# Mutating a nanobody against an Acb2/Tad1 hairpin domain protein

The surface covered by the binder is almost entirely helical. It mixes hydrophobic side chains, among them alanines, a valine and a methionine, with tyrosines, asparagines and charged residues. It belongs to an Acb2/Tad1 hairpin domain-containing protein from Candidatus Saccharibacteria, and the sequence used here may be just one domain of that protein.

Target sequence: MKIKFQTGGTATTERNGVFIEDLLIVAYAKLAGYNRELPCRENSVALTKIEEAIMWLANRKAEREARGVYGTEKR

The binder is a nanobody (VHH) of 116 residues, with three variable loops, CDR1 to CDR3, on a framework.

Starting sequence: QVQLQESGGGLVQPGGSLRLSCAASGDVSSILYMGWYRQSPGKQRELVATIFYTGNTHHVYSVKGRFTISRENAKNAWYLQMNSLKPEDTGVYYCHALSLNAPQSWGQGTQVTVSS

Every structure and outcome here comes from computation, with nothing measured in the laboratory. Residues are numbered sequentially along each chain, without an antibody numbering scheme. Each mutant is made from, and compared with, the parent sequence, meaning the best design up to that point. The first parent has no reliably predicted position on the target.

## 1. Mutant A102G

Q: What happens when A102G removes a methyl group from the binder's CDR3?

A: Predicted binding is about the same, and the parent sequence stays. Glycine allows a backbone more freedom, but neither version settles convincingly on the target, so there are no dependable contacts to compare.

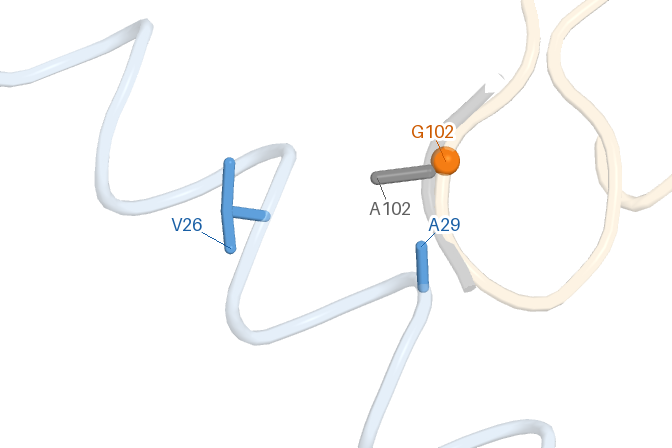
A102G beside target Val26 and Ala29, with the old side chain in gray, the new one in orange and the target's residues in blue. Dashes in these pictures mark polar contacts in a single prediction; only those that persist from model to model count as bonds in the text.

## 2. Mutant F52D

Q: F52D trades an aromatic ring in CDR2 for a short acidic side chain. How does it fare?

A: The mutation is predicted to diminish binding and is dropped. It removes hydrophobic surface and adds negative charge, but with both placements uncertain, the contacts cannot tell us whether either matters.

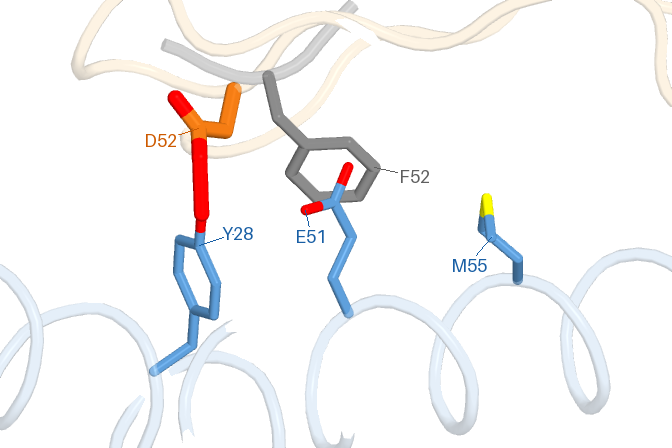
F52D with target Tyr28, Glu51 and Met55.

## 3. Mutant H58Q

Q: What does H58Q, also in CDR2, do?

A: It leaves predicted binding essentially unchanged and is not kept. Glutamine, like histidine, can donate and accept hydrogen bonds, but the binder still has no clear resting place where we could compare them.

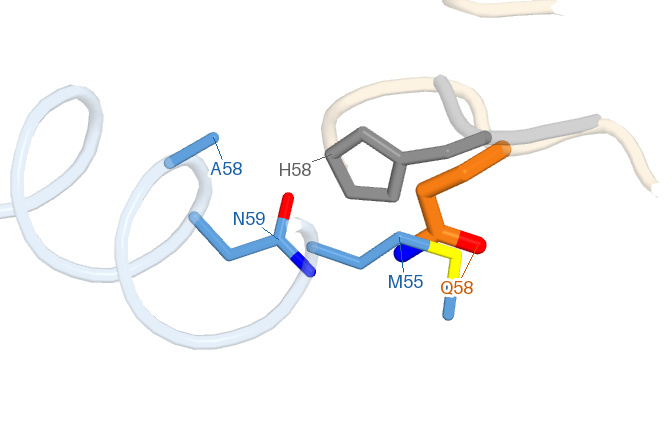
H58Q with target Met55, Ala58 and Asn59.

## 4. Mutant H59S

Q: And if H59S shrinks the next CDR2 histidine to serine?

A: The modelled interface neither improves nor deteriorates, so the histidine stays. With ring or hydroxyl, the docking is too doubtful to assign this residue a partner.

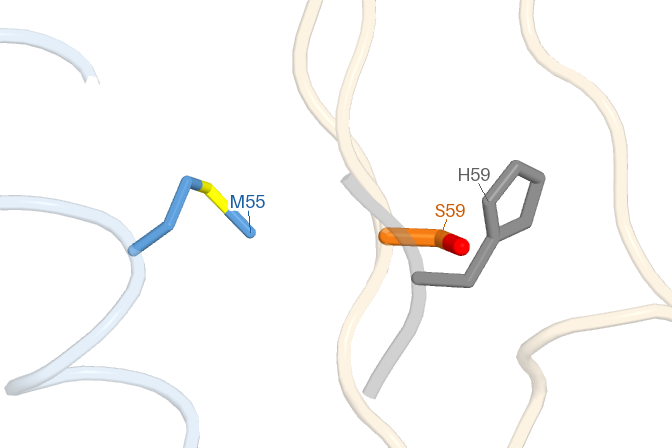
H59S with target Met55.

## 5. Mutant Y53D

Q: Y53D puts an acid in place of a CDR2 tyrosine. What follows?

A: Predicted binding holds roughly level, and the mutation is set aside. The chemical change is large, but a binder without a defined position says little about what this site needs.

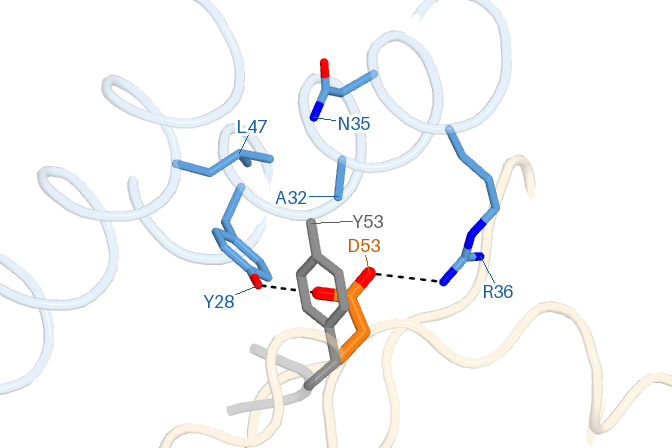
Y53D with target Tyr28, Ala32, Asn35, Arg36 and Leu47.

## 6. Mutant F52H

Q: How does F52H, which gives CDR2 a smaller, more polar ring, compare with the parent sequence?

A: Predicted binding is weaker, and Phe52 remains in the binder. Histidine offers hydrogen bonding that phenylalanine cannot, yet no trustworthy arrangement emerges, and the loss has no explanation in contacts.

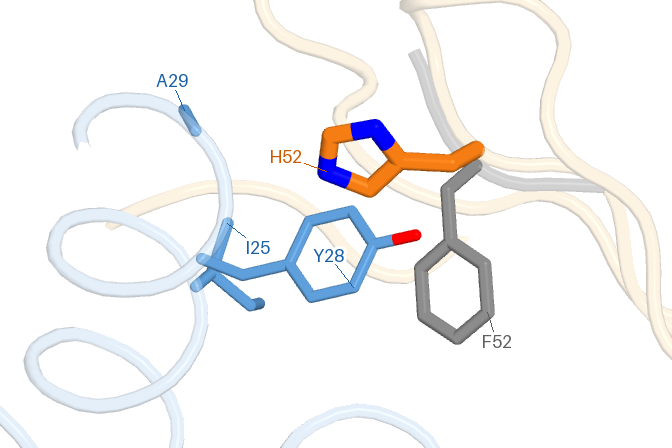
F52H with target Ile25, Tyr28 and Ala29, the old binder laid onto the new pose.

## 7. Mutant L32N

Q: In CDR1, L32N swaps a hydrophobic side chain for an amide of similar size. What is the effect?

A: There is no appreciable change in predicted binding, and leucine is retained. The binder's placement is unresolved either way, so we cannot conclude that the position is unimportant.

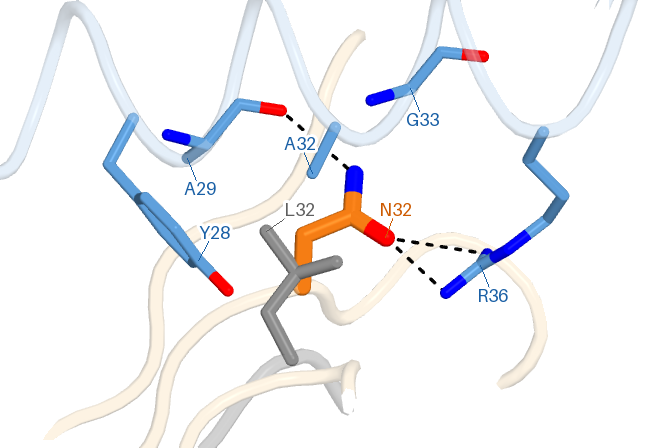
L32N with target Tyr28, Ala29, Ala32, Gly33 and Arg36.

## 8. Mutant N56M

Q: What about N56M, from an amide to a longer, nonpolar side chain in CDR2?

A: The modelled interface is about as good as before, and the parent sequence stands. Neither residue gives a credible complex from which to read contacts.

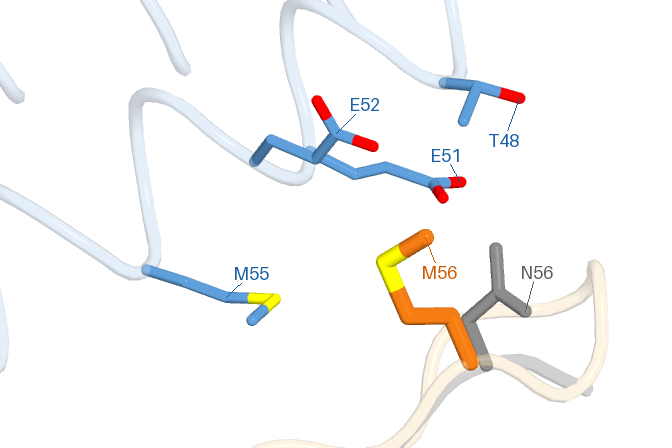
N56M with target Thr48, Glu51, Glu52 and Met55.

## 9. Mutant F52N

Q: F52N puts a small neutral amide into CDR2. What comes of it?

A: The mutation is predicted to boost binding, and this mutant becomes the parent sequence. With Phe52 the binder had no dependable position. Now it has one, in which its Asn52 hydrogen-bonds to target Tyr28 and Glu51 and lies against that glutamate.

A compact, uncharged hydrogen-bond donor probably suits this spot. Aspartate has a similar shape but would bring negative charge to the glutamate, while histidine's ring may hold its nitrogens at an unsuitable angle.

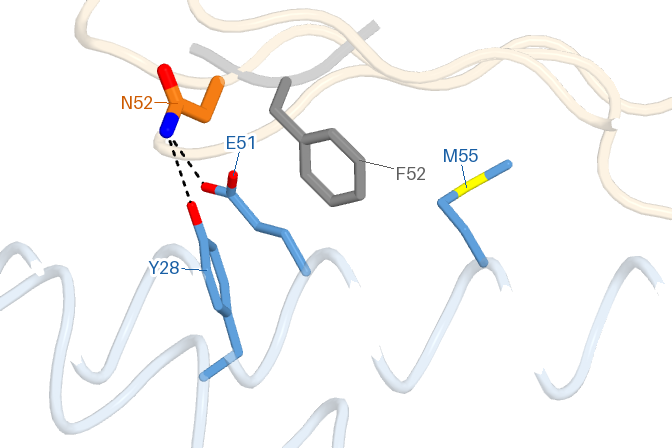
F52N with target Tyr28, Glu51 and Met55.

## 10. Mutant Y33M

Q: With Asn52 in the binder, what does Y33M in CDR1 do?

A: The modelled interface improves, and the mutation is carried forward. The binder's Tyr33 rested against target Tyr28. Met33 keeps that contact and also reaches target Glu51. A slim, flexible side chain may fit between these residues more easily than a rigid ring.

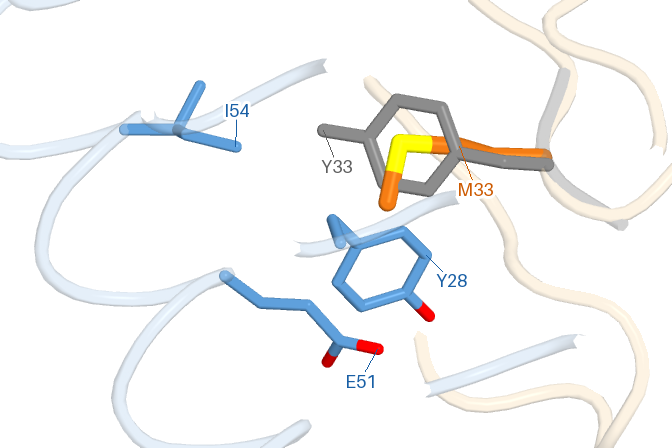
Y33M with target Tyr28, Glu51 and Ile54.

## 11. Mutant N56S

Q: N56S shortens a polar side chain in CDR2. How does the design respond?

A: Predicted binding is weaker, so asparagine stays. The binder's Asn56 only grazes target Thr48 and Glu51, and Ser56 grazes Glu51 alone. Reach may matter, which would be compatible with the longer methionine making no difference earlier, although that mutant had no settled position. Such faint contacts are a thin explanation.

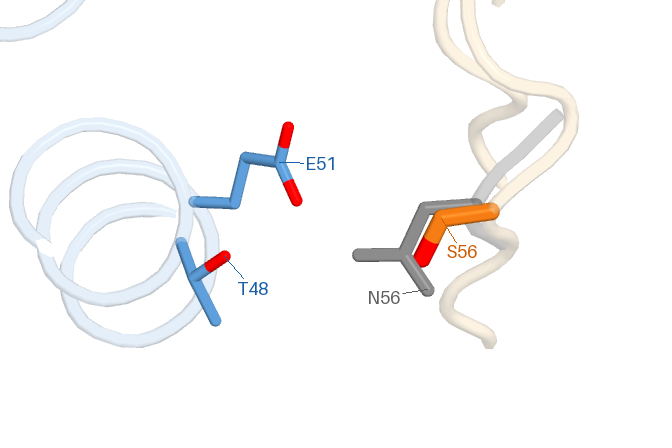
N56S with target Thr48 and Glu51.

## 12. Mutant P103R

Q: What happens when P103R replaces a CDR3 proline with a long, positively charged residue?

A: Predicted binding is stronger, and the mutant takes over as the parent sequence. Neither proline nor arginine touches the target consistently. Elsewhere, the binder's Ile31 gains a backbone hydrogen bond to target Arg36, while its Asn101 loses a hydrogen bond to target Lys30. Removing proline's constraint may let the loops settle differently, but the contacts do not establish the cause.

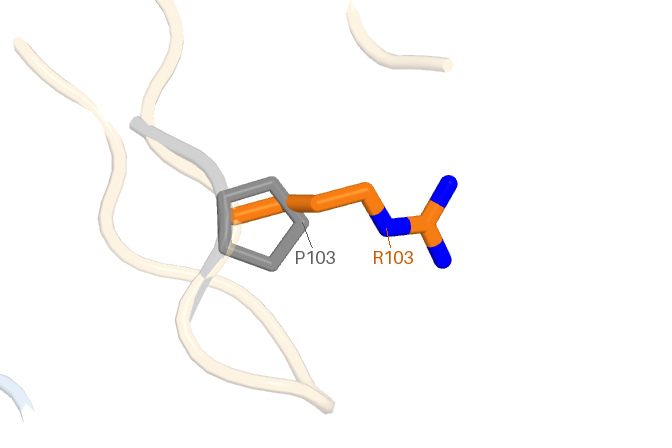
P103R, with no target residue close enough to be drawn.

## 13. Mutant N52F

Q: N52F restores the original CDR2 phenylalanine, now alongside the binder's Met33 and Arg103. What is the result?

A: The modelled interface deteriorates, and Asn52 is kept. Phenylalanine lies against target Tyr28, Glu51, Ile54 and Met55, but cannot make asparagine's hydrogen bonds to Tyr28 and Glu51.

The whole binder also shifts. Its Met33 moves from target Tyr28 to Ile25, its Tyr53 meets Tyr28, and its Thr54 hydrogen-bonds to Glu51. Meanwhile, target Arg36 loses both the backbone hydrogen bond from binder Ile31 and the contact with binder Leu32. The wider hydrophobic contact apparently fails to make up for the lost anchoring.

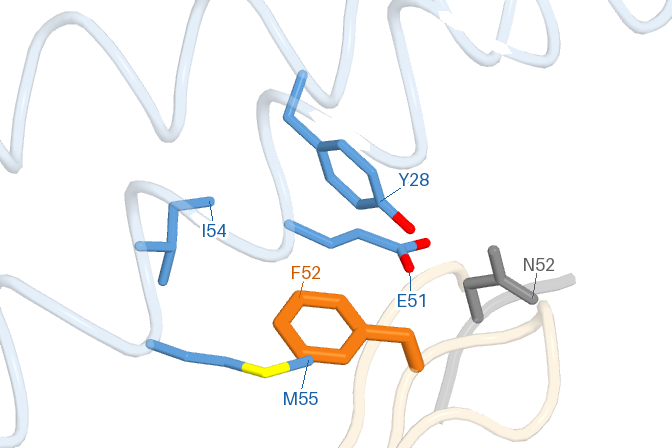
N52F with target Tyr28, Glu51, Ile54 and Met55.

## 14. Mutant H58Y

Q: H58Y exchanges one CDR2 ring for a larger one bearing a hydroxyl. How much does that matter?

A: Predicted binding is far weaker, and the mutation is discarded. The binder's His58 hydrogen-bonds to target Glu51 and nestles against Glu51 and Met55. Tyr58 keeps the packing and extends it to target Glu52, and binder Met33 picks up contact with Glu51, but the hydrogen bond disappears. The larger ring probably crowds the glutamate without placing its hydroxyl where it could bond.

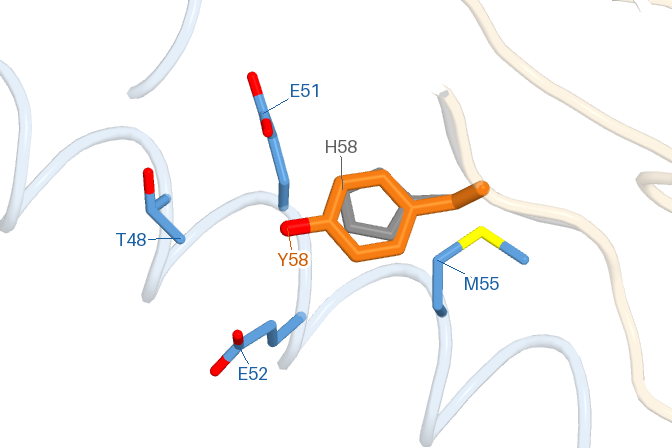
H58Y with target Thr48, Glu51, Glu52 and Met55.

## 15. Mutant N101S

Q: What does N101S, another exchange of amide for hydroxyl, do in CDR3?

A: Predicted binding hardly moves, and the parent sequence is unchanged. In this background neither side chain has a lasting contact with the target, so there is presumably little to gain or lose.

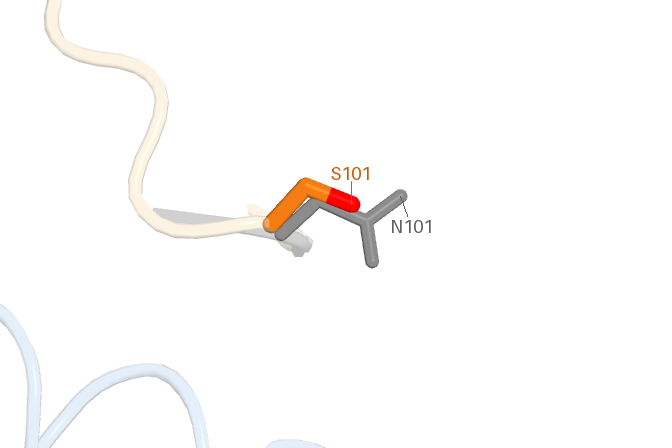
N101S, with no target residue near enough to be shown.

## 16. Mutant H58R

Q: How does H58R, which brings a long basic side chain to CDR2, turn out?

A: The modelled interface comes out about even, so histidine stays. The binder's Arg58 still lies against target Glu51 and Met55, and a salt bridge to Glu51 replaces the histidine's hydrogen bond. Binder Leu32 gains contact with target Gly33, and binder Met33 with Glu51, but binder Asn52 loses its hydrogen bond to target Tyr28.

These changes may cancel. Histidine and arginine both give the glutamate a polar partner, which plausibly separates them from tyrosine. Glutamine could do so too, but was tried only before the binder had settled.

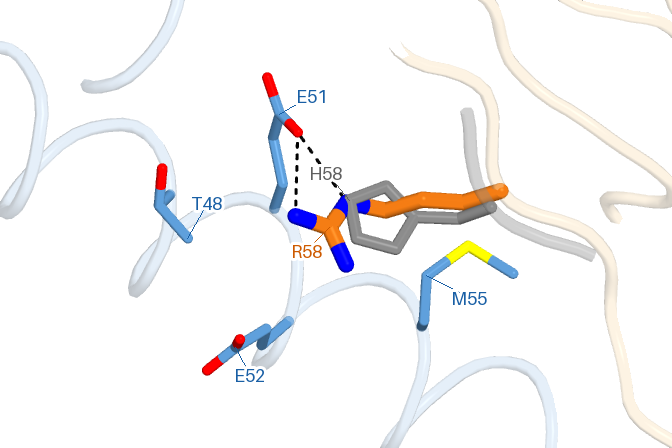
H58R with target Thr48, Glu51, Glu52 and Met55.

## 17. Mutant S29D

Q: S29D adds negative charge to CDR1. What is the outcome?

A: Predicted binding is much the same, and the mutation is not adopted. Serine and aspartate both hydrogen-bond to target Arg36 through the backbone, and no salt bridge appears. A main-chain bond can survive a change of side chain, which likely explains the tie.

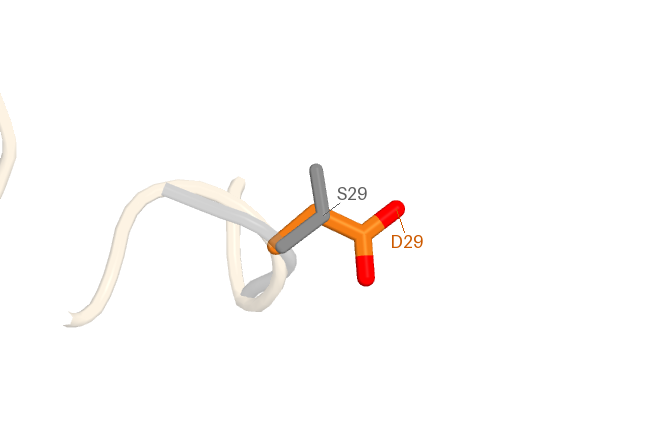
S29D, with no target residue within drawing range.

## 18. Mutant H59F

Q: What if H59F makes a CDR2 ring nonpolar?

A: The modelled interface is no better and no worse, and the parent sequence remains. Either ring merely brushes target Met55, probably too lightly for the added hydrophobicity to count.

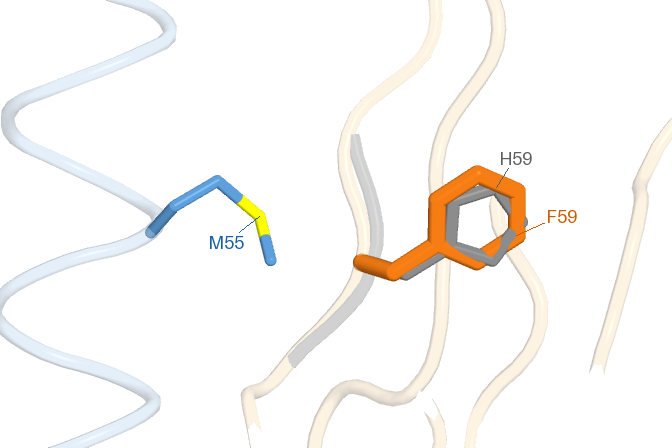
H59F with target Met55.

## The resulting design

The best design carries Y33M, F52N and P103R. Its predicted binding is far stronger than that of the starting sequence, although confidence in the modelled interface is only moderate.

Final sequence: QVQLQESGGGLVQPGGSLRLSCAASGDVSSILMMGWYRQSPGKQRELVATINYTGNTHHVYSVKGRFTISRENAKNAWYLQMNSLKPEDTGVYYCHALSLNARQSWGQGTQVTVSS

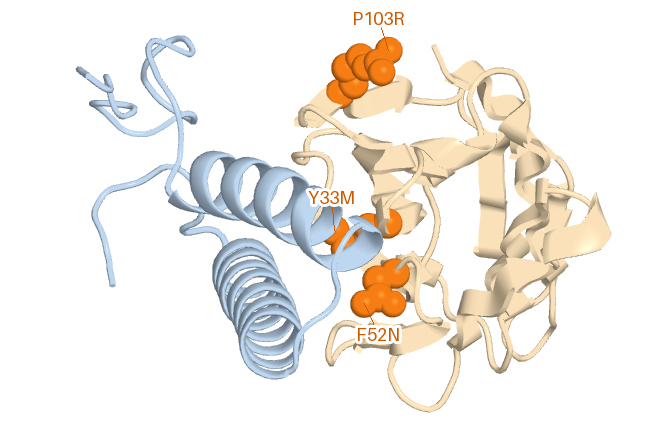
The whole final complex, with the target in pale blue, the binder in pale orange and the side chains that differ from the start as orange spheres.

## What this target wants from a binder

The predictions favor polar partners around target Glu51, which in the final model hydrogen-bonds to the binder's Asn52, Asn56 and His58. Position 52 does best with a small neutral amide that also reaches target Tyr28. Position 58 suits histidine or arginine, which engage the glutamate while lying against target Met55. At position 56, asparagine is preferred to serine.

Beside target Tyr28, the models favor flexible methionine over tyrosine at binder position 33. Target Arg36 is held by backbone hydrogen bonds from binder Ser29 and Ile31, and by packing from Leu32 and Tyr53, the latter also bonding to target Asn35. Arginine is preferred to proline at binder position 103, apparently for indirect reasons.

Other contacts are present without having been tested in a settled complex. In CDR3, Leu98 covers target Ile25 and Ala29, and Ala102 meets target Val26. The framework's Leu47 and Val60 cover target Met55, while its Gln44, Arg45 and Tyr61 make backbone hydrogen bonds to target Glu65, Lys61 and Asn59, respectively. Binder Glu46 sits near the like charge of target Glu65, a possible liability.

The predictions argue against aspartate, histidine or phenylalanine at binder position 52, serine at 56 and, most strongly, tyrosine at 58. Around target Glu51, they favor keeping well-placed polar bonds over trading them for more aromatic contact.